# Reshaping a minibinder against inosine/xanthosine triphosphatase

The target was inosine/xanthosine triphosphatase: MIVIVASNNPVKIAAVRTAFLACMSGPPCEVRGTYADSGVSDQPISDDETREGARNRAMDAKRREPDADYWVGLEGGIATIDDSLQAFAWMAVCDPHGRIGMARSATLPLPPAIKDLVDGGMELGDANDRVFKTVNSKQGGGAFGLLTDGRYTREGIYAQTVALALVPLLHPLFESRHSL

The starting minibinder was: MTEQELLDLENEVMANFSPEALEDMRELFAGGGDPTDPDFLEVGEELSKFYTIDEMKKEIKGAENDFADSDNPNDERYLFFAQTALLFLEKRAQ

Here is the predicted structure of the unmutated complex.
Amino acid sequence: MIVIVASNNPVKIAAVRTAFLACMSGPPCEVRGTYADSGVSDQPISDDETREGARNRAMDAKRREPDADYWVGLEGGIATIDDSLQAFAWMAVCDPHGRIGMARSATLPLPPAIKDLVDGGMELGDANDRVFKTVNSKQGGGAFGLLTDGRYTREGIYAQTVALALVPLLHPLFESRHSL
Amino acid sequence: MTEQELLDLENEVMANFSPEALEDMRELFAGGGDPTDPDFLEVGEELSKFYTIDEMKKEIKGAENDFADSDNPNDERYLFFAQTALLFLEKRAQ
């Protein structure tokens, strides 16, 4: 089985590999990356834009690497929900039959200081660097790891979300009523 | 890649990164790699084959965002591989 990740980042590849190992039975998975275009901004700022980015990456990966079994798009984004800036990611999985399973991660509330900088026009990465640098003097820490005191990681959240995106593709209850 | 091409790229890596960035890379790759190690350079070259220069610049922006939100050293390793891949692409365009 060949799984194409719409990214060459080894953290994203590892998350997809973990999800497929947990959810798929049968022969070993070969999981490898490719470049894919999101068709959206470099930092999506709505739930809809982030979801579209994940779908577009999966579809672009399929166009670039058609000789595979699955294609996975991962897109991080932010949105303001009830005056709280929330970070999340969308996952899109395309199967051999052209079906697309999609899921969104749990959302992470971001500090008001980050929201103020982003509302002022700063890119999220720069806002994170400014705010988290003042708290993490030894080395960089990601928002998930830093804000949860190491209870969750971005890779772990991504693996969970890819596993959830596989549910409608794999679970018999999502098949036609005649298949049940 | 020839031995001379590797030496030329090593010099470009040394010239294109600050001394602080080079020290961070050495610490990051301690026991597993060196930014001037042929295996590190080979990963950057292999990565470059998936991209145009413009696509690689977009990928570096994404990798910077991933690193800024990172709790995994492989996000930083990927950023360095992507930056090295851009050096390969720019060198071939000359």
């Amino acid at each position: 089985m060949i799984v194409i990740v719409a990214s060459n980042n080894p953290v994203k590849i590892a998350a997809v590999r973990t999800a497929f190992l947990a959810c798929m039975s049968g022969p070993p998975c070969e999981v490898r990356g490719t470049y894919a275009d999101s068709g959206v901004s470099d930092q999506p700022i709505s739930d809809d834009e982030t979801r579209e980015g994940a779908r577009n990456r999966a579809m672009d990966a399929k166009r670039r690497e058609p000789d595979a079994d699955y294609w996975v798009g991962l897109e991080g984004g932010i949105a303001t929900i009830d005056d709280s800036l929330q970070a999340f990611a969308w996952m899109a999985v395309c199967d051999p039959h052209g079906r697309i399973g999609m899921a969104r991660s749990a959302t992470l509330p971001l500090p008001p200081a980050i929201k103020d900088l982003v509302d002022g026009g700063m890119e999220l990465g720069d806002a994170n660097d400014r705010v988290f640098k003042t708290v993490n003097s030894k080395q960089g820490g990601g928002a998930f790891g830093l804000l949860t005191d190491g209870r969750y990681t971005r890779e772990g959240i991504y693996a969970q979300t890819v596993a959830l995106a596989l549910v409608p593709l794999l679970h018999p209850l999502f098949e036609s009523r005649h298949s049940l | 890649m020839t031995e001379q091409e590797l030496l030329d790229l090593e010099n470009e890596v040394m010239a294109n990164f600050s001394p602080e960035a080079l020290e961070d890379m050495r610490e990051l790759f301690a026991g597993g790699g060196d930014p001037t190690d042929p295996d590190f350079l080979e990963v950057g070259e292999e990565l470059s084959k998936f991209y145009t220069i413009d696509e690689m610049k977009k990928e570096i922006k994404g990798a910077e965002n991933d690193f800024a939100d990172s709790d995994n050293p492989n996000d930083e390793r990927y950023l360095f591989f992507a930056q090295t891949a851009l050096l390969f692409l720019e060198k071939r365009a000359q």

All structures and changes in binding described here were predicted by computation, and none was confirmed by measurement.

## Helix 4 and the loop beyond it

The first mutant paired D69->H with Y78->E. In the starting binder, D69 hydrogen-bonded to the backbone of target A143, and Y78 lay against target N8, N9 and P10. The pair ranked lower than the start, which remained the current lead. The mutant could not be placed reliably on the target. Losing the aromatic ring may have cost packing, but either edit could have been responsible.

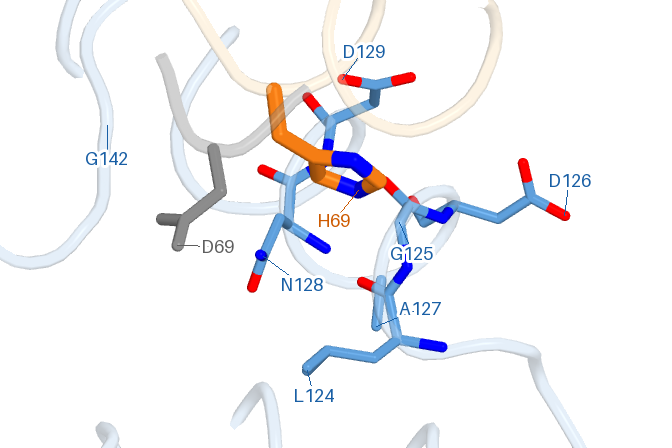
D69->H overlaid on the earlier pose near target G125, N128 and G142, with the old side chain gray, the new one orange and target residues blue. The close-ups each come from a single predicted structure, whose polar contacts are dashed; the text follows the consensus of the predictions, so the two can differ.

Next came E55->I and A68->H. Binder E55 rested on target Y35 and formed a salt bridge with target R64, while binder A68 sat against target G125. The calculation disfavored this mutant and gave no trustworthy binding mode. A lost charge pair and crowding near the target's glycine were both plausible causes.

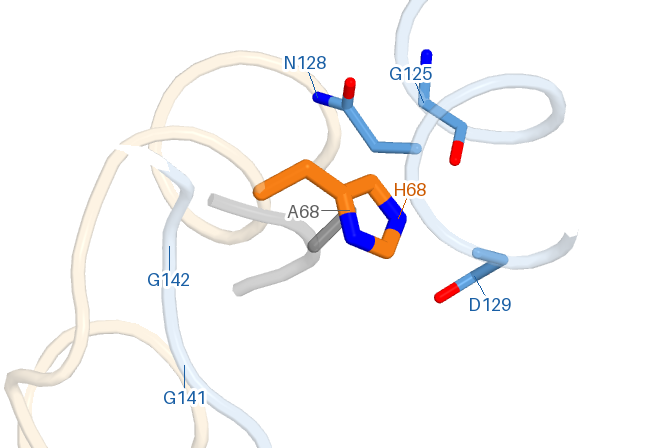
A68->H beside target G125, N128 and D129.

E59->I changed a binder glutamate that only grazed target S7, N8 and Y35. It ranked lower, and its placement was uncertain. Such sparse contacts did not explain the drop.

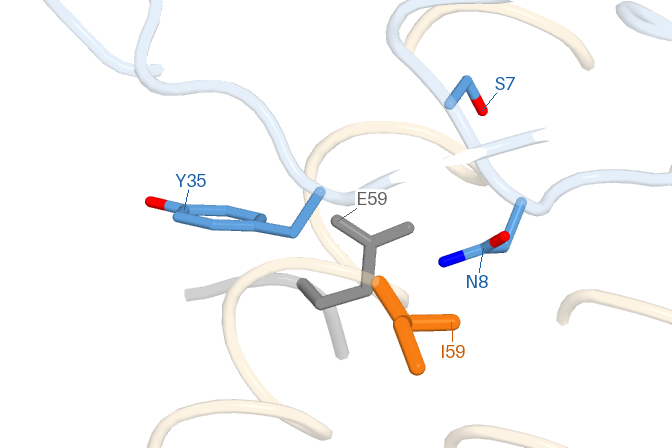
E59->I overlaid on the earlier pose, with target S7, N8 and Y35.

S70->N altered a binder loop residue whose backbone hydrogen-bonded to that of target G142. This edit was disfavored, with no dependable complex to inspect. Asparagine offers the same backbone groups as serine, so its larger side chain may have disturbed how the loop fitted.

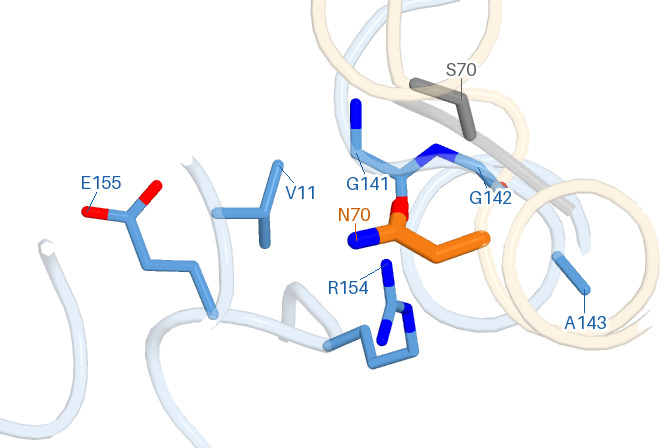
S70->N near target G141, G142, R154 and E155.

Another mutant combined E10->M with D69->L. Binder E10, on helix 1, had no lasting contact with the target, and D69 had its hydrogen bond to the backbone of target A143. The combination ranked far higher and became the current lead.

The binder shifted its pose. M10 settled on target P10, while L69 nestled against target A87 and L124 and made a backbone hydrogen bond with target F144. Binder M1 bonded to the backbone of target G33, and binder E3 reached target A14 and R17, although binder A68 left target G125. Both edits replaced a carboxylate with a nonpolar side chain that found nonpolar partners. That probably helped, but their shares could not be separated.

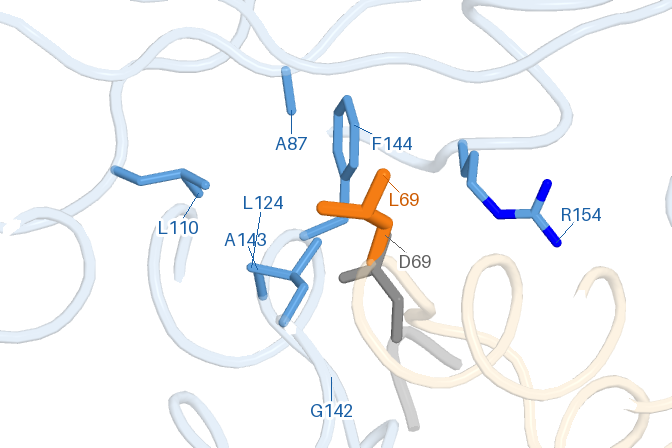
D69->L among target A87, L124, A143 and F144.

## Polar contacts along the central face

K58->N and D75->N were made together on the new lead. Binder K58 had a salt bridge to target D37. Binder D75 hydrogen-bonded to target N9, touched target V11 and paired with target R154. The ranking was essentially unchanged, and neither edit was kept.

N58 only skimmed the target, but N75 preserved the contacts with target N9 and V11 and added a hydrogen bond to target E155. Helix 1 also rearranged its contacts. Unlike aspartate, asparagine can donate a side-chain hydrogen bond to an acid, which may have offset the lost salt bridges.

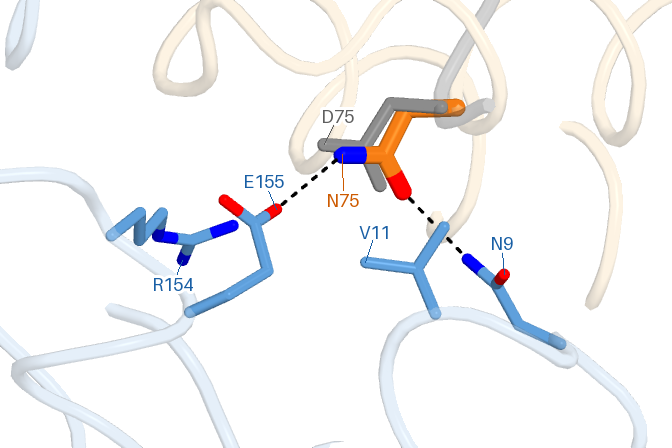
D75->N with target N9, V11, R154 and E155.

The next pair was N65->R and D71->N. Binder N65 hydrogen-bonded to the target's Q43 and D42 backbone, while binder D71 touched target T153 and bonded to the backbone of target R154. The calculation strongly disfavored the result.

R65 kept the bond to target D42, gained a salt bridge to target E75 and touched target L124. N71 traded its former partners for target G141, and several helix 1 contacts disappeared. The new salt bridge apparently could not make up for the disruption elsewhere.

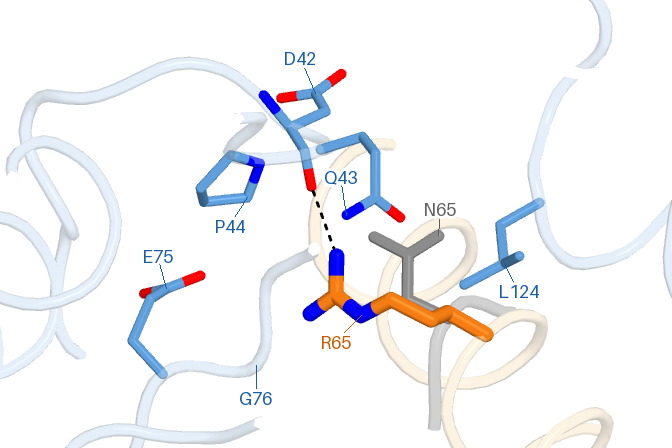
N65->R near target D42, Q43, E75 and L124.

## Side chains facing target L124 and Y35

L47->K was tried with A68->L. In the current lead, L47 leaned on target N8, and A68 touched target L124 while its backbone hydrogen-bonded to target N128 and A143. This mutant ranked far lower and had no well-defined position on the target. Leucine may have been too bulky for such a close backbone approach, or lysine may have brought charge into a poorly solvated spot.

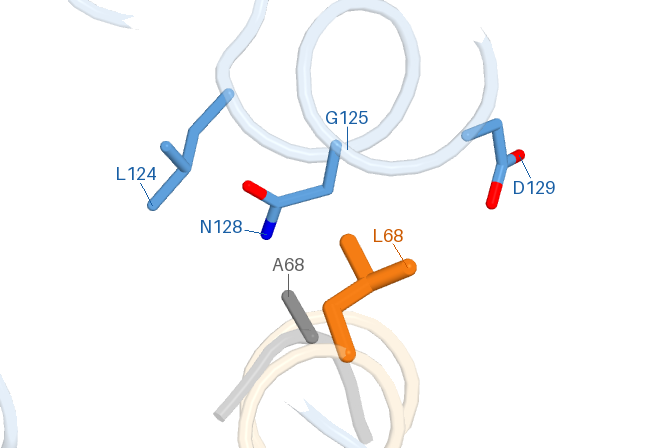
A68->L beside target L124, G125, N128 and D129.

E55->I was then paired with A68->I, replacing the binder glutamate that met target Y35 and R64 and the alanine beside target L124. The ranking fell sharply. I55 still touched target Y35 but could not pair with R64. I68 contacted target L124, G125 and N128, yet its backbone hydrogen bonds were gone. The branched side chain may have held the backbone away, compounding the lost salt bridge.

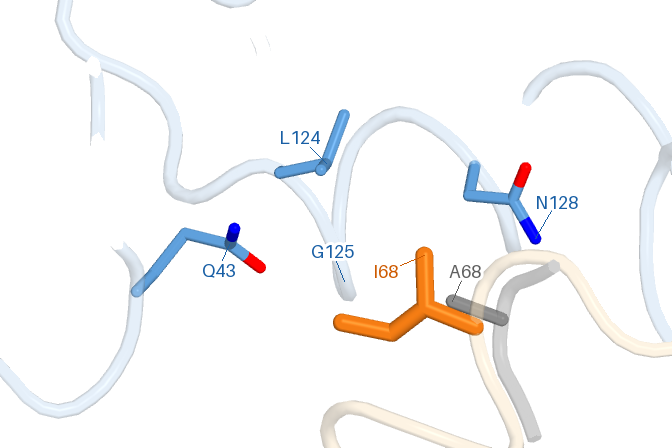
A68->I with target Q43, L124, G125 and N128.

Another mutant carried E3->V and L69->Y. Binder E3 touched target I13 and A14 and paired with target R17, while L69 lay against target A87 and L124 and bonded to the backbone of target F144. These edits were heavily disfavored.

V3 made no persistent contact, and nearby binder residues M1, L6 and L7 lost contacts too. Y69 touched target A87, L124 and R154 but gave up the backbone bond. A loosened helix 1 and an oversized ring at position 69 could each have contributed.

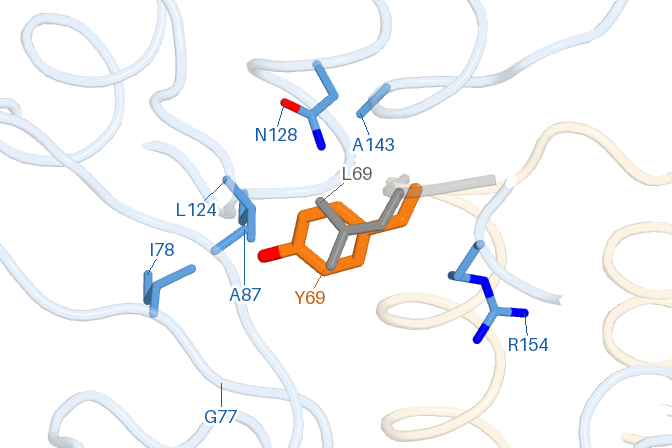
L69->Y among target A87, L124, A143 and R154.

E55->M and K61->L replaced two charged binder residues. E55 met target Y35 and R64, and K61 rested on target D42 while pairing with target E123. The mutant ranked much lower. M55 and L61 still touched target Y35 and D42 respectively, but both salt bridges vanished, along with some helix 1 packing. Nonpolar contact alone seemed a poor substitute for complementary charge here.

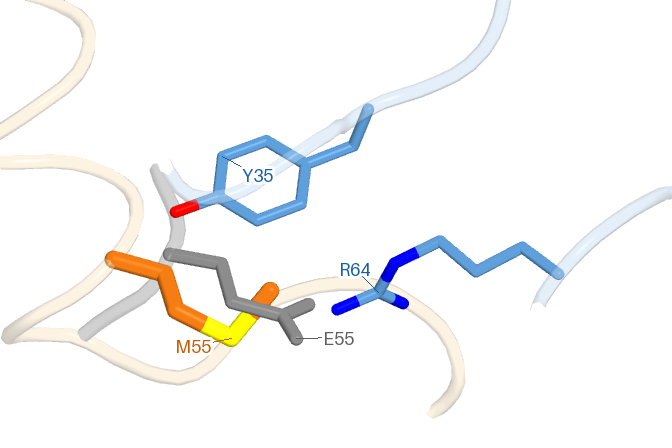
E55->M beside target Y35 and R64.

E55->W came with Y78->N, changing the binder's partner for target Y35 and R64 and the ring that covered target N8, N9 and P10. The calculation ranked it far lower and could not settle on a reliable complex. Every mutant that replaced E55 or Y78 had ranked lower, suggesting that both mattered, although neither was ever changed alone.

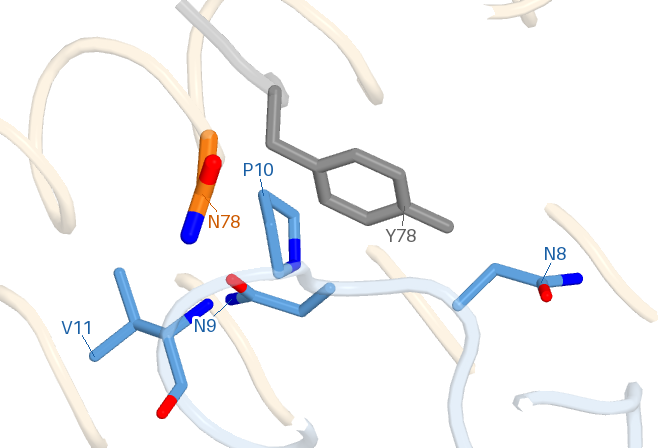
Y78->N overlaid on the earlier pose, with target N8, N9, P10 and V11.

## Helix 1 and the surface around target P10 and K12

L7->W enlarged a binder side chain that rested on target P10. It ranked higher and joined M10 and L69 in the current lead. W7 spanned target P10 and I13, and binder M14 also reached P10. The broader nonpolar contact probably outweighed the accompanying costs: binder M1 lost its backbone bond, and binder E3 left target A14 and R17 to sit near the like charge of target E65.

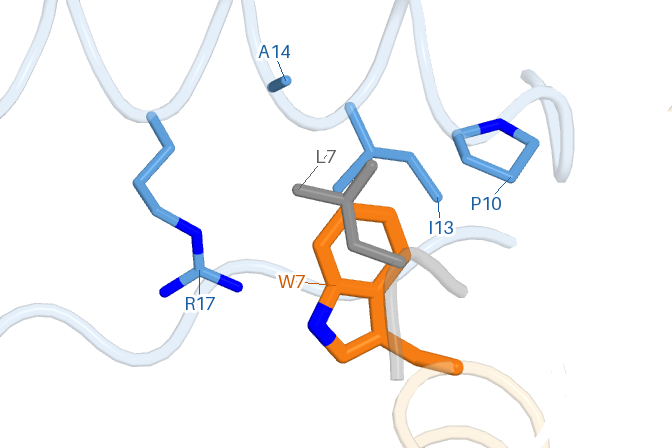
L7->W near target P10, I13, A14 and R17, with the earlier binder overlaid on the new pose.

G62->D and F67->V followed on helix 4. Binder G62 had no stable target contact, and F67 lay against target G140 and G141. The calculation favored the pair, and both edits were carried forward.

D62 formed salt bridges with target K12 and R57, despite lying near the acidic target E75. V67 merely brushed target G141 and G142. The new charge pairs offered a likely explanation, though no mutant separated the two edits.

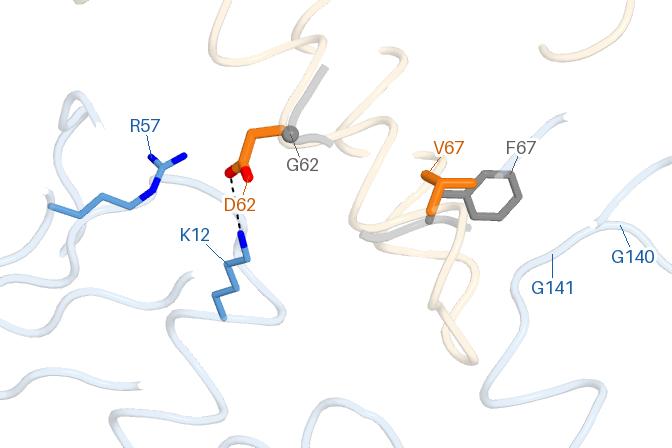
G62->D and F67->V with target K12, R57, G140 and G141.

W7->L was next combined with T84->A. In the current lead, W7 now touched target I13 and R17, while binder T84 had no regular partner on the target. This mutant ranked lower. L7 returned to target P10, binder M14 lost its contact there, and binder M1 and E3 regained earlier contacts. A84 did not engage the target. Reduced packing around helix 1 could have been the cause, as could an effect of A84 within the binder.

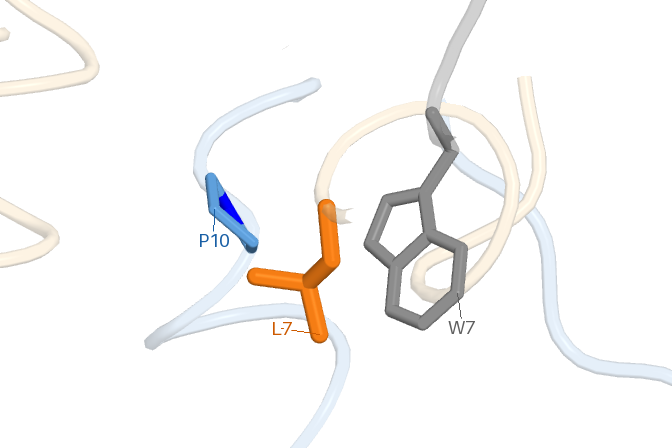
W7->L beside target P10, with the earlier binder overlaid on the new pose.

M10->W and A68->H enlarged two binder residues. M10 lay on target P10, and A68 touched target L124 with its backbone bonded to target N128 and A143. The pair was strongly disfavored.

The pose moved, leaving W10 without a consistent partner and binder W7 off target I13 and R17. H68 kept the backbone bond to target A143 and added a hydrogen bond to target D129, but lost the one to target N128. Extra bulk at either site may have displaced the binder.

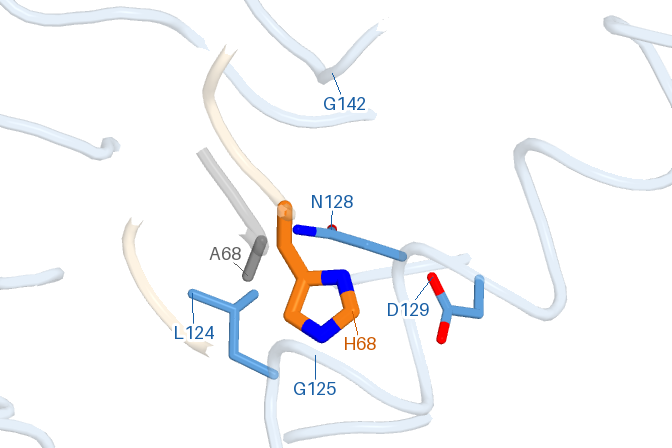
A68->H among target L124, G125, N128 and D129.

E3->Q was paired with W7->L. Binder E3 sat near the negative charge of target E65, and W7 touched target I13 and R17. This mutant ranked higher and became the current lead.

Q3 made only glancing contact with target R32, G33, T34 and E65, while L7 reached both target P10 and I13. Because W7->L had ranked lower alongside T84->A, relief of charge repulsion by Q3 was a reasonable inference, though that edit was never tested alone. Leucine also covered the same two target residues that tryptophan had when first introduced, so coverage may have mattered more than size.

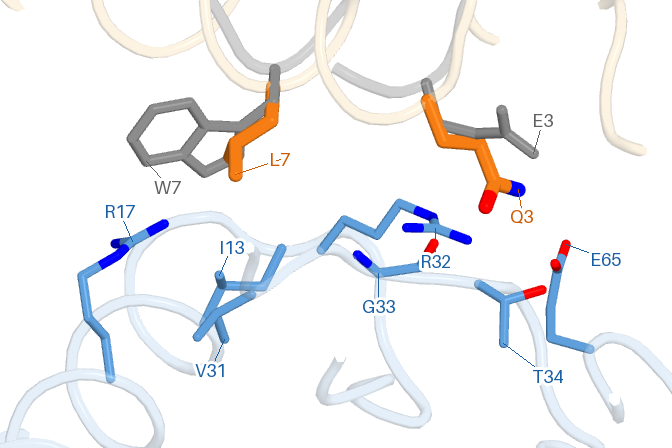
E3->Q and W7->L near target I13, R17, R32, G33 and E65.

## The whole interface

That last mutant was the best overall and ranked far higher than the start, from which it differed by E3->Q, E10->M, G62->D, F67->V and D69->L.

Its sequence was: MTQQELLDLMNEVMANFSPEALEDMRELFAGGGDPTDPDFLEVGEELSKFYTIDEMKKEIKDAENDVALSDNPNDERYLFFAQTALLFLEKRAQ

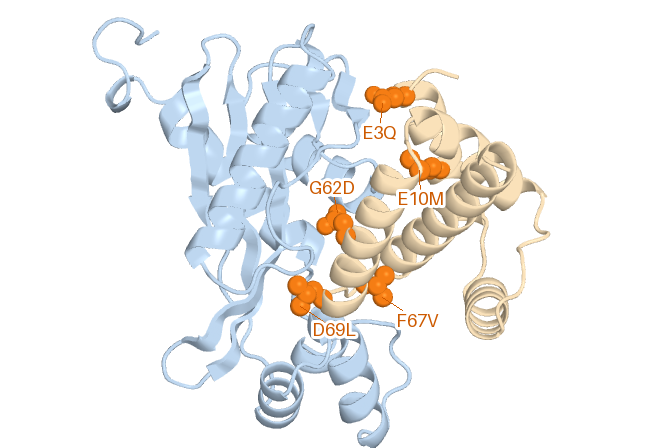
The final complex, with the target pale blue, the binder pale orange and side chains that differ from the start shown as orange spheres.

The predictions favored a binder that covered two nonpolar patches. Binder L7, M10, M14 and the aromatic Y78 gathered around target P10, with L7 extending to target I13. At the other patch, binder L69 met target A87 and L124, while a small A68 and the nearby S70 supported a run of backbone hydrogen bonds.

Elsewhere, the favored designs matched the target's charges. Acidic binder residues faced target bases: E55 met R64, D62 met K12 and R57, and D66 met K12 and R154. Binder K61 paired with target E123, N65 and D71 bonded to the target's backbone, and a neutral residue at binder position 3 appeared preferable near target E65. The charges on binder K58 and D75 were dispensable when both became asparagine.

The predictions argued against enlarging binder position 68, placing a ring at 69, making 55 or 61 nonpolar, or removing the ring at 78, although all of that evidence came from paired edits. E59->I and S70->N were each disfavored on their own.